An arginine stands beside a valine on one helix of our target, the methylmalonyl-CoA mutase-associated GTPase MeaB, placing a positive charge next to a greasy surface. Facing it is a 91-residue helical minibinder. All structures and binding effects here are model predictions, and experiments might show otherwise.

The target sequence is MKDSPNDLYRKLLEGDRRAAARLITMVENADPQARQALEMLHRHSGGGHIVGMTGSPGSGKSTLTCRLARHYRDEDRTVGIICVDPSSPFTGGALLGDRVRMQELSGDPGVFIRSMGSRGALGGLSVATNDVINILDAFGKDVIIVETVGAGQVEIEVVKYAHTCIVVTMPGGGDEIQAIKAGILEIGDIFVVNKSDRDGAPRAVADLEMMLETKPGIDEEAWKPPVISTVALSGEGVGELADAIAAHRAFLVQSGLMEEKTVQRMKAELLEILKVRVSRAAENALDEDEVGAGLIGRMSAREIDPHSAADEIVEYLFGAPDSNPGGHQAAQVWKADNSQGRDNE

The starting binder is GKTPNEEFQEIYGEFEKEFDKFEQDFDKRLEKKYKKFRKENKDLDPDDFYDEEQKWLKEQGKEYKKELEEFEKEQKKRLERLKELKKLLKS

Predicted starting complex, target first:
């Protein structure tokens, strides 16, 4: 007998791993019943420390994640791990391989591991990942690690609102750091040079430190990202990394930035959801004979440019209901999308 | 001739290339096995599917360890030389 969304929510709060796994699958599949459970979770106060782990492919992120998780378990802290691969339609070979290689951790009841790929998730991969983070937080995980396969723009969008973002590289990975400089250097709170038993490790550390010193911001009270050397295979440097993560969390709490990051994450989630709803409303308008067919025909005939066409759609959708039929229709779309929730509970 | 560091980096690079290929090959086979697992278990209720998936993952973890041990045996001369060179470089 299948559980209702309320039963899944209750079982999740009671620590049922199957309920957590089912809710995450429902989020990944954009199952409408996931929204009911997520609505119930929205009143839950999150205490978990969200840690993003991104960086160069082949830098040893999965091994390092495993070592870090074991370190937290030695401290009796619970860990949730989300492995995200935006290039995979589901748990691709690399992510599935990571789950298999982490199997020793999966036998520990204080560790929950799940992978996510791109598929029909509502609001894109970043919204789905945030929903899963909220599920793991409600599941009672003290630390939630979000690991990405690479360091591309989509991966940055997934981890940029974590409380602490760790950027992992290795000796000889400088070209990848240069390619992602604009995004990753801005969001990285801790930098790791893994495989530090390789030649060139001191230079890789020095290069990162130099790049970070040229970063804007001369505030003496601002967080200064450390560069940590690790050899994840042996566990060298993992304790120092854990100490840096704890120091960063303490900095966020002391400075008041923890609350600010939470608000930024909520705003980003809202904007992504609104993008989906506005895009759908615009698509519906374009599919209507009165509006869409005429407008597309004018664009095809080079009679109107795309910017002017967008202005017409926006006016159609968001004009005042009493004076603009499109505005009335947009209001109806907004109300229909929200009518399935149990907002006042 | 090559310095101990130059030899270390050369052998380490060769090992990493072989290791990456080993893991990529394992992951490709694993993906095919998982598709078969999902097809064979698609009619299970969600709780039974979760239990069967956990068992399957554990079995694949044991298989990975077995294949890794075989890979390390194939790499024995490289690994022994890397240990020797690492000791020389620390002195």
């Amino acid at each position: 007998m299948k559980d209702s969304p309320n039963d899944l929510y209750r079982k999740l709060l009671e620590g049922d791993r199957r309920a957590a796994a089912r809710l995450i699958t429902m989020v990944e599949n954009a199952d409408p019943q996931a929204r009911q459970a997520l609505e119930m979770l929205h009143r839950h106060s999150g205490g978990g420390h969200i840690v993003g782990m991104t960086g160069s492919p082949g830098s040893g992120k999965s091994t390092l994640t495993c070592r870090l998780a074991r370190h937290y378990r030695d401290e009796d802290r619970t860990v949730g791990i989300i492995c995200v691969d935006p290039s995979s339609p589901f748990t691709g070979g690399a992510l599935l391989g990571d789950r298999v290689r982490m199997q020793e951790l999966s036998g520990d009841p204080g560790v929950f591991i799940r992978s996510m790929g791109s598929r029909g998730a509502l609001g894109g991969l970043s919204v789905a990942t945030n929903d899963v983070i909220n599920i793991l937080d409600a599941f009672g995980k003290d630390v939630i690690i979000v690991e990405t396969v690479g360091a591309g723009q989509v991966e940055i969008e997934v981890v940029k609102y974590a409380h602490t973002c760790i950027v992992v590289t290795m000796p000889g990975g400088g070209d990848e750091i240069q390619a992602i400089k604009a995004g990753i250097l801005e969001i990285g709170d801790i930098f790791v040079v893994n495989k530090s038993d390789r030649d060139g490790a001191p230079r890789a550390v020095a290069d990162l430190e130099m790049m970070l010193e040229t970063k804007p911001g001369i505030d003496e009270e601002a967080w200064k990202p450390p560069v940590i050397s690790t050899v994840a295979l042996s566990g060298e440097g993992v304790g120092e990394l854990a100490d840096a993560i704890a120091a960063h969390r303490a900095f966020l709490v002391q400075s008041g930035l923890m609350e600010e990051k939470t608000v930024q994450r909520m705003k980003a989630e809202l904007l992504e959801i609104l993008k989906v709803r506005v895009s759908r409303a615009a698509e519906n308008a374009l599919d209507e004979d009165e509006v869409g067919a005429g407008l597309i025909g004018r664009m095809s005939a080079r009679e109107i440019d795309p910017h002017s066409a967008a202005d017409e759609i926006v006016e159609y959708l968001f004009g005042a209901p009493d004076s603009n039929p499109g505005g009335h229709q947009a209001a109806q779309v907004w109300k229909a999308d929200n009518s399935q929730g149990r907002d006042n509970e | 001739g090559k310095t101990p560091n130059e030899e270390f980096q050369e052998i380490y690079g060769e090992f990493e290339k072989e290791f990456d290929k080993f893991e990529q090959d394992f992951d490709k086979r694993l993906e095919k096995k998982y598709k078969k697992f999902r097809k064979e278990n698609k009619d299970l209720d969600p709780d039974d599917f979760y239990d069967e998936e956990q068992k399957w993952l554990k079995e694949q973890g044991k298989e990975y360890k077995k294949e890794l041990e075989e890979f390390e045996k194939e790499q024995k001369k490289r690994l022994e030389r890397l240990k020797e060179l690492k000791k020389l470089l620390k002195s």

That arginine is the target's R101. The binder's first helix passes it and also reaches the target's loop at D197 to D199, while the second runs past target V100 toward R18 and R22. Each variant is compared with the reference, our best design so far.

How does G61W, in the second helix, affect recognition of the target? Predicted recognition improves. Glycine only grazes target V100 and Q103, whereas tryptophan lies against both, plus R101 and E104. The ring probably fills vacant space, and this variant becomes the reference.

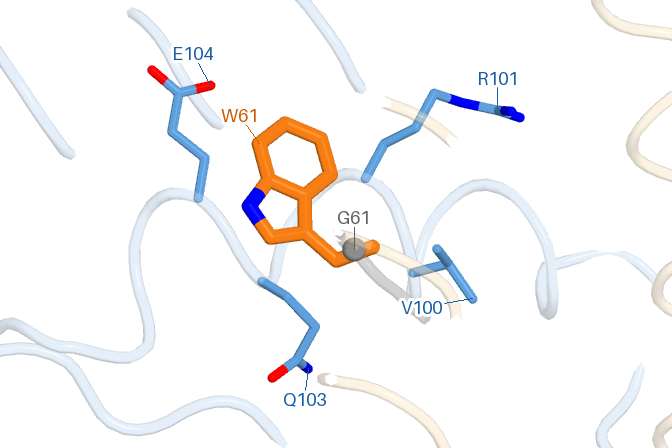
G61W near target V100, R101, Q103 and E104, with the old side chain gray, the new one orange and target residues blue. The close-ups each come from a single predicted structure, whose polar contacts are dashed; the text follows the consensus of the predictions, so the two can differ.

Would a variant with Q9M and W61Y bind better or worse? Neither: predicted binding is about the same, so the reference stays. Tyrosine covers the same target residues as tryptophan. In the first helix, methionine rests against target D197, giving up glutamine's hydrogen bonds to the loop backbone. Both edits may be harmless, or they may offset each other.

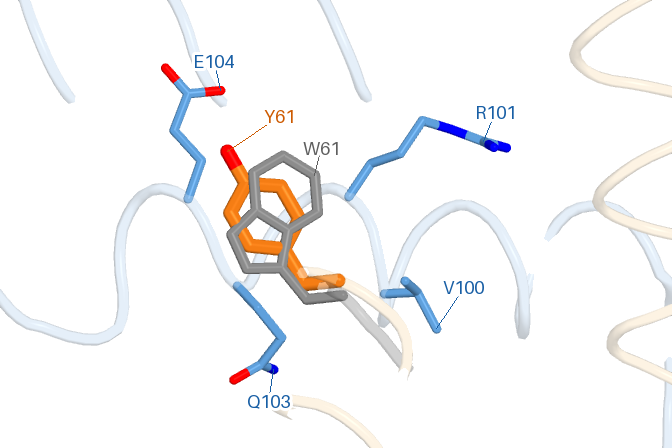
W61Y with target V100, R101, Q103 and E104.

Is D27E, in the first helix, expected to raise or lower affinity? It is expected to lower it sharply, and we keep aspartate. Both acids form a salt bridge with target R101, although binder E23 stops packing against that arginine and binder Y50 leaves target R114. Perhaps the extra methylene shifts the fit, but the contacts hardly explain so large a loss.

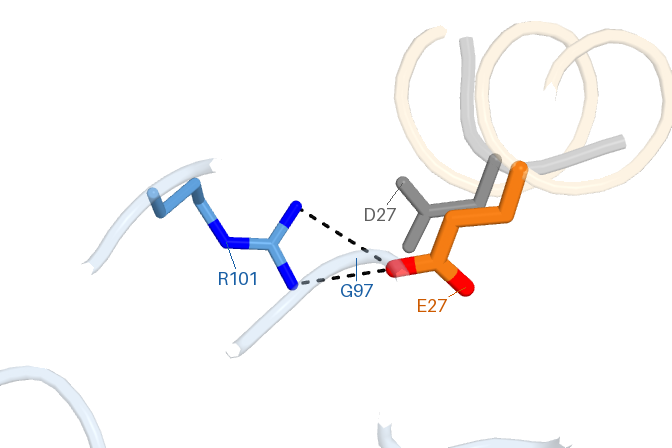
D27E with target G97 and R101.

What does R38A, further along that helix, do to recognition? Modelled recognition suffers, and the edit is dropped. The arginine sits near target R119, a like charge, while alanine makes no lasting contact. Relieving repulsion ought to help, so this local change does not account for the result. Elsewhere, binder Y50 and L57 lose their packing against target R114 and R99, respectively.

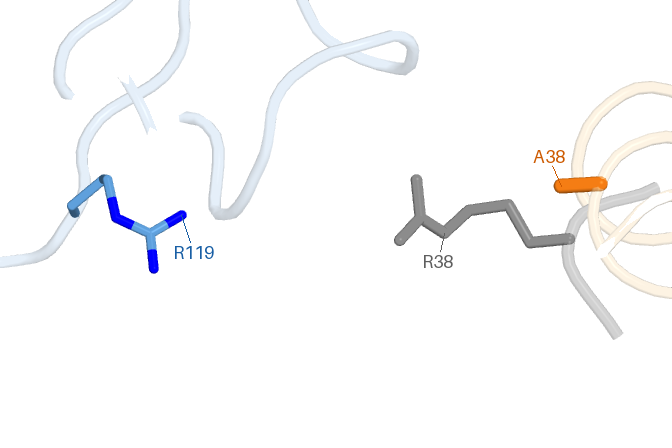
R38A with target R119.

Should we order a variant with E23Y and F26Q, both in the first helix? The prediction is for much weaker binding, so we pass. In the reference, E23 packs against target R101 and pairs with its charge, while F26 brushes target V100 and R101. The variant cannot be placed on the target with confidence. Losing the salt bridge is a plausible cause, but we cannot separate the edits.

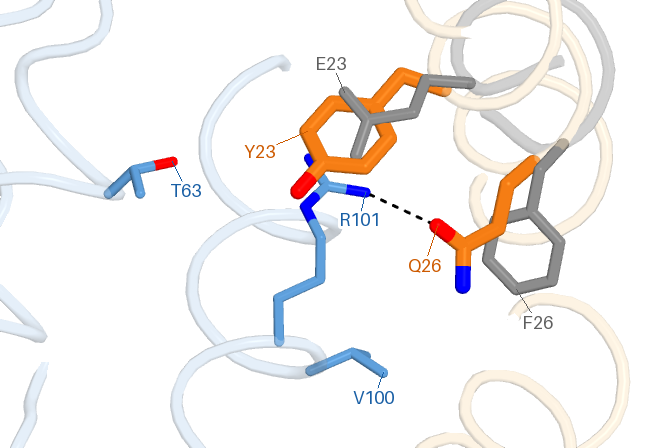
E23Y and F26Q with target T63, V100 and R101.

Do Y12N and Y64W together enhance or reduce affinity? They are expected to enhance it, and both enter the reference. In the first helix, Y12 hydrogen-bonds to target D197 and leans on D197 and R198, while asparagine scarcely reaches D197. In the second, tryptophan replaces tyrosine against target R101. A broader ring may suit the arginine's flat, charged end, though neither edit can be credited alone.

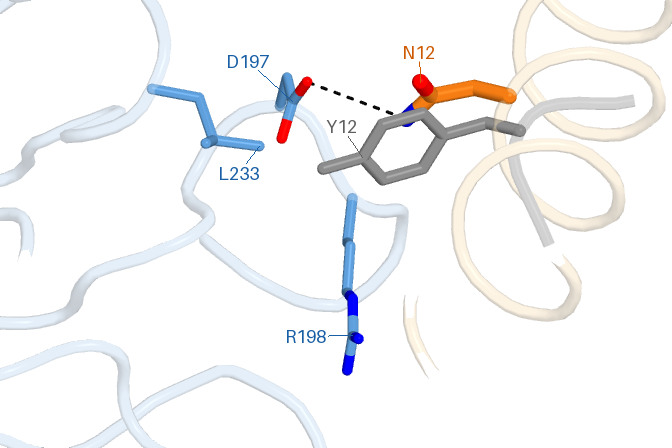
Y12N with target D197, R198 and L233.

Does Q60M, in the second helix, change recognition? In the model it looks essentially the same, and glutamine stays. Both side chains rest on target V100, suggesting that their similar reach matters more here than the polarity of their tips.

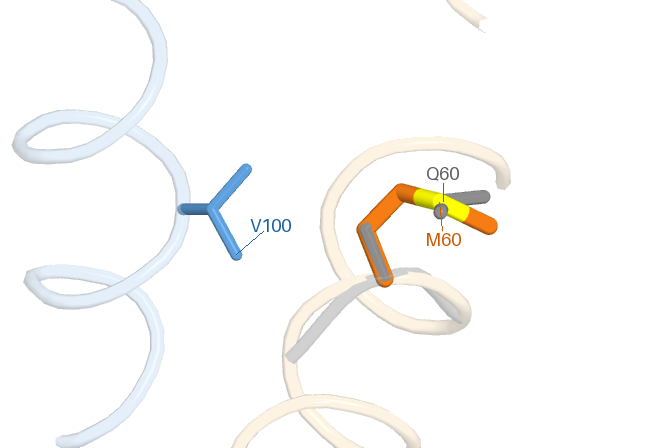
Q60M with target V100.

Would F8M, Y34D and Y50V make a stronger or weaker binder? Computed binding is far weaker, and none is kept. In the first helix, methionine loses F8's contact with target D197, and aspartate puts a charge where Y34 meets the greasy target L96. In the second, valine still touches target A21 but not R114, as Y50 does. Binder Q9 also loses its hydrogen bonds to the loop backbone. Three rings go at once, so we cannot apportion the loss.

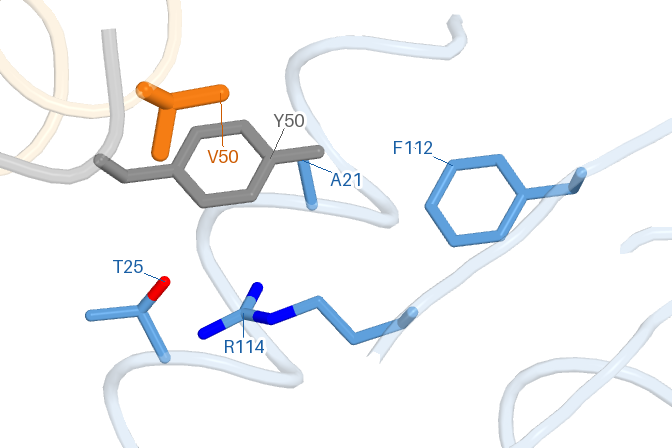
Y50V with target A21, T25, F112 and R114.

Which way should L57N, in the second helix, move affinity? It is expected to reduce it greatly, so leucine remains. Leucine nestles against target R99 and Q103, whereas asparagine makes only glancing contact with these and V100. The nonpolar stems of long polar side chains offer a packing surface, which a small amide probably uses poorly.

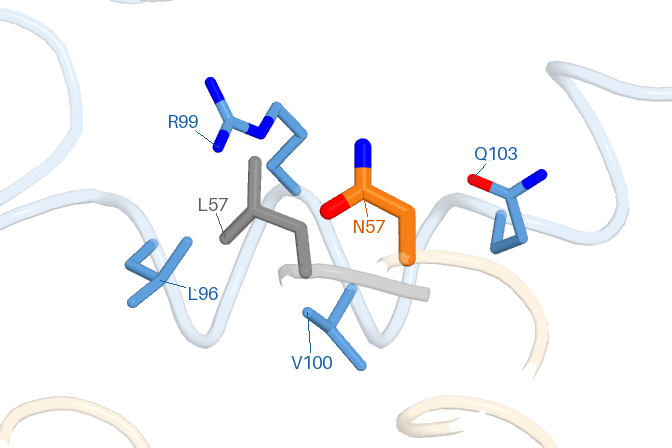
L57N with target L96, R99, V100 and Q103.

How does recognition respond to E16K, in the first helix? It is predicted to suffer badly, and the edit is set aside. Glutamate forms a salt bridge with target R198 despite lying near the acidic D197. Lysine pairs with D197 instead, and binder Q9 loses its backbone hydrogen bonds and its packing on R198. Apparently, the two salt bridges are not interchangeable.

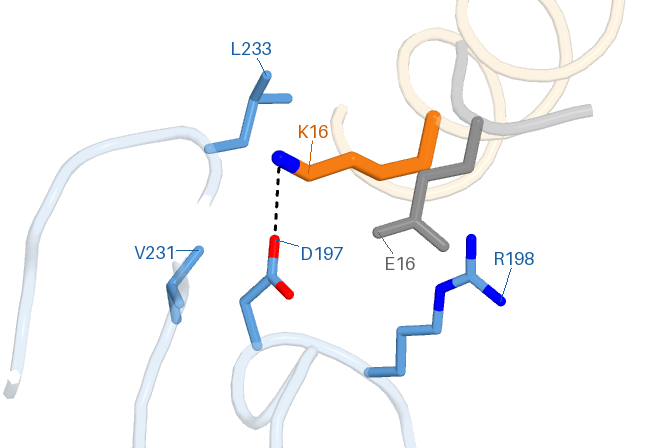
E16K with target D197, R198, V231 and L233.

Is a variant with L30Y, also in the first helix, worth ordering? Not on this prediction: binding drops steeply, and leucine stays. Leucine packs against target L96 and V100, and tyrosine touches both plus G97. Meanwhile, packing between binder E23 and target R101 disappears, as does that between binder Y50 and target R114. The larger ring may crowd a spot that leucine already fills.

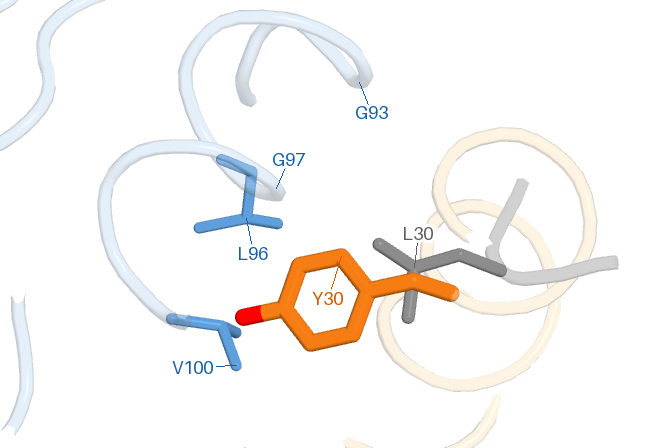
L30Y with target G93, L96, G97 and V100.

Is E16D expected to help or hurt affinity? It is expected to do neither, leaving the reference unchanged. Aspartate keeps the salt bridge with target R198 and no longer sits close to D197. Taken with the lysine result, this suggests that negative charge matters more here than length.

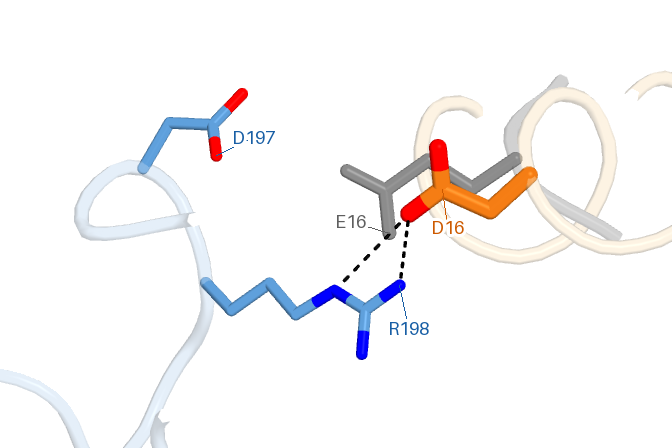
E16D with target D197 and R198.

What becomes of recognition with F49W, L57I and W64E, all in the second helix? Predicted recognition falls a long way, and we keep none of them. Neither ring at position 49 makes steady contact. Isoleucine retains leucine's partners and adds target V100. Glutamate gains a salt bridge with target R101 where tryptophan simply packs, but binder W61 loses contact with that arginine. Losing the ring at 64 or adding a beta-branched residue to the helix could be costly, though neither is isolated.

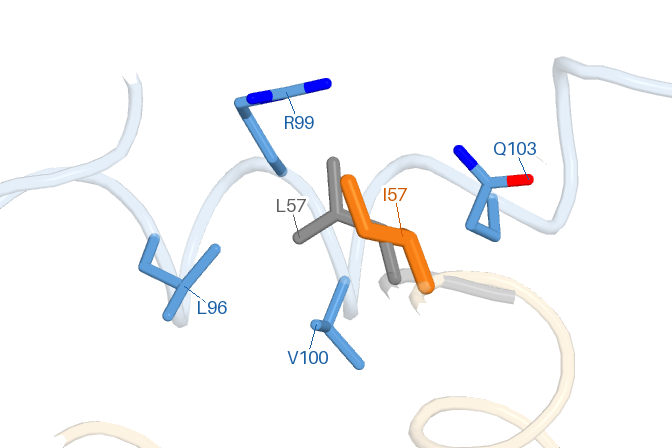
L57I with target L96, R99, V100 and Q103.

Would Q9Y, R38D and W61Y together bind better or worse? Better, by prediction, and all three are carried forward. Tyrosine at 9 trades glutamine's backbone hydrogen bonds for packing across target D197, R198 and D199, while binder N12 gains a hydrogen bond to the D197 backbone. Position 38 has no steady contact before or after, though an acid may suit the arginine-rich target surface. Tyrosine at 61 keeps tryptophan's partners. The gain belongs to the combination.

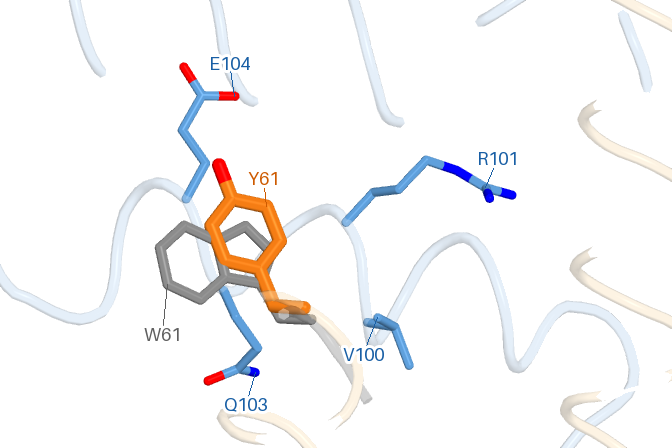
W61Y with target V100, R101, Q103 and E104.

This variant is the best overall, predicted to bind far better than the start, with a confidently modelled interface. It carries Q9Y, Y12N, R38D, G61Y and Y64W.

Its sequence is GKTPNEEFYEINGEFEKEFDKFEQDFDKRLEKKYKKFDKENKDLDPDDFYDEEQKWLKEQYKEWKKELEEFEKEQKKRLERLKELKKLLKS

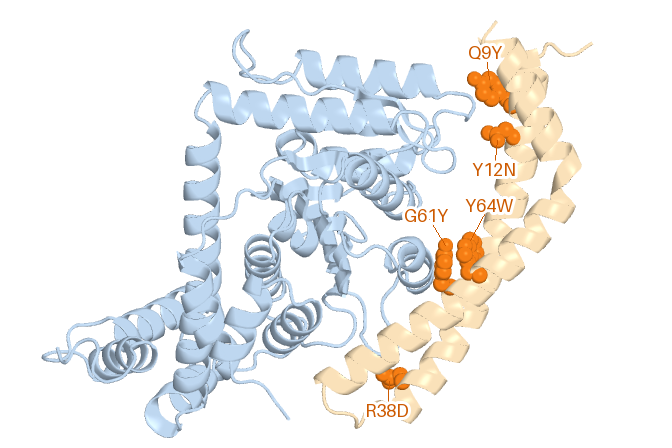
The final complex, with the target pale blue, the binder pale orange and side chains that differ from the start as orange spheres.

So what does this target want? The predictions favor a binder that surrounds target R101 with acids at 23 and 27, specifically aspartate at 27, and aromatic rings at 61 and 64. They favor leucine at 30 against target L96 and V100, and at 57 against R99 and Q103, while 60 accepts glutamine or methionine. At the target's D197 to D199 loop, they favor either acid at 16, with Y9 and N12 supported only as parts of combinations. The binder's rings at 8, 34 and 50 seem worth keeping, although they are tested only together.

The predictions argue against lengthening the acid at 27, enlarging 30 to tyrosine, putting asparagine at 57 or alanine at 38, and reversing the charge at 16. An added contact or salt bridge alone is no assurance of better predicted binding.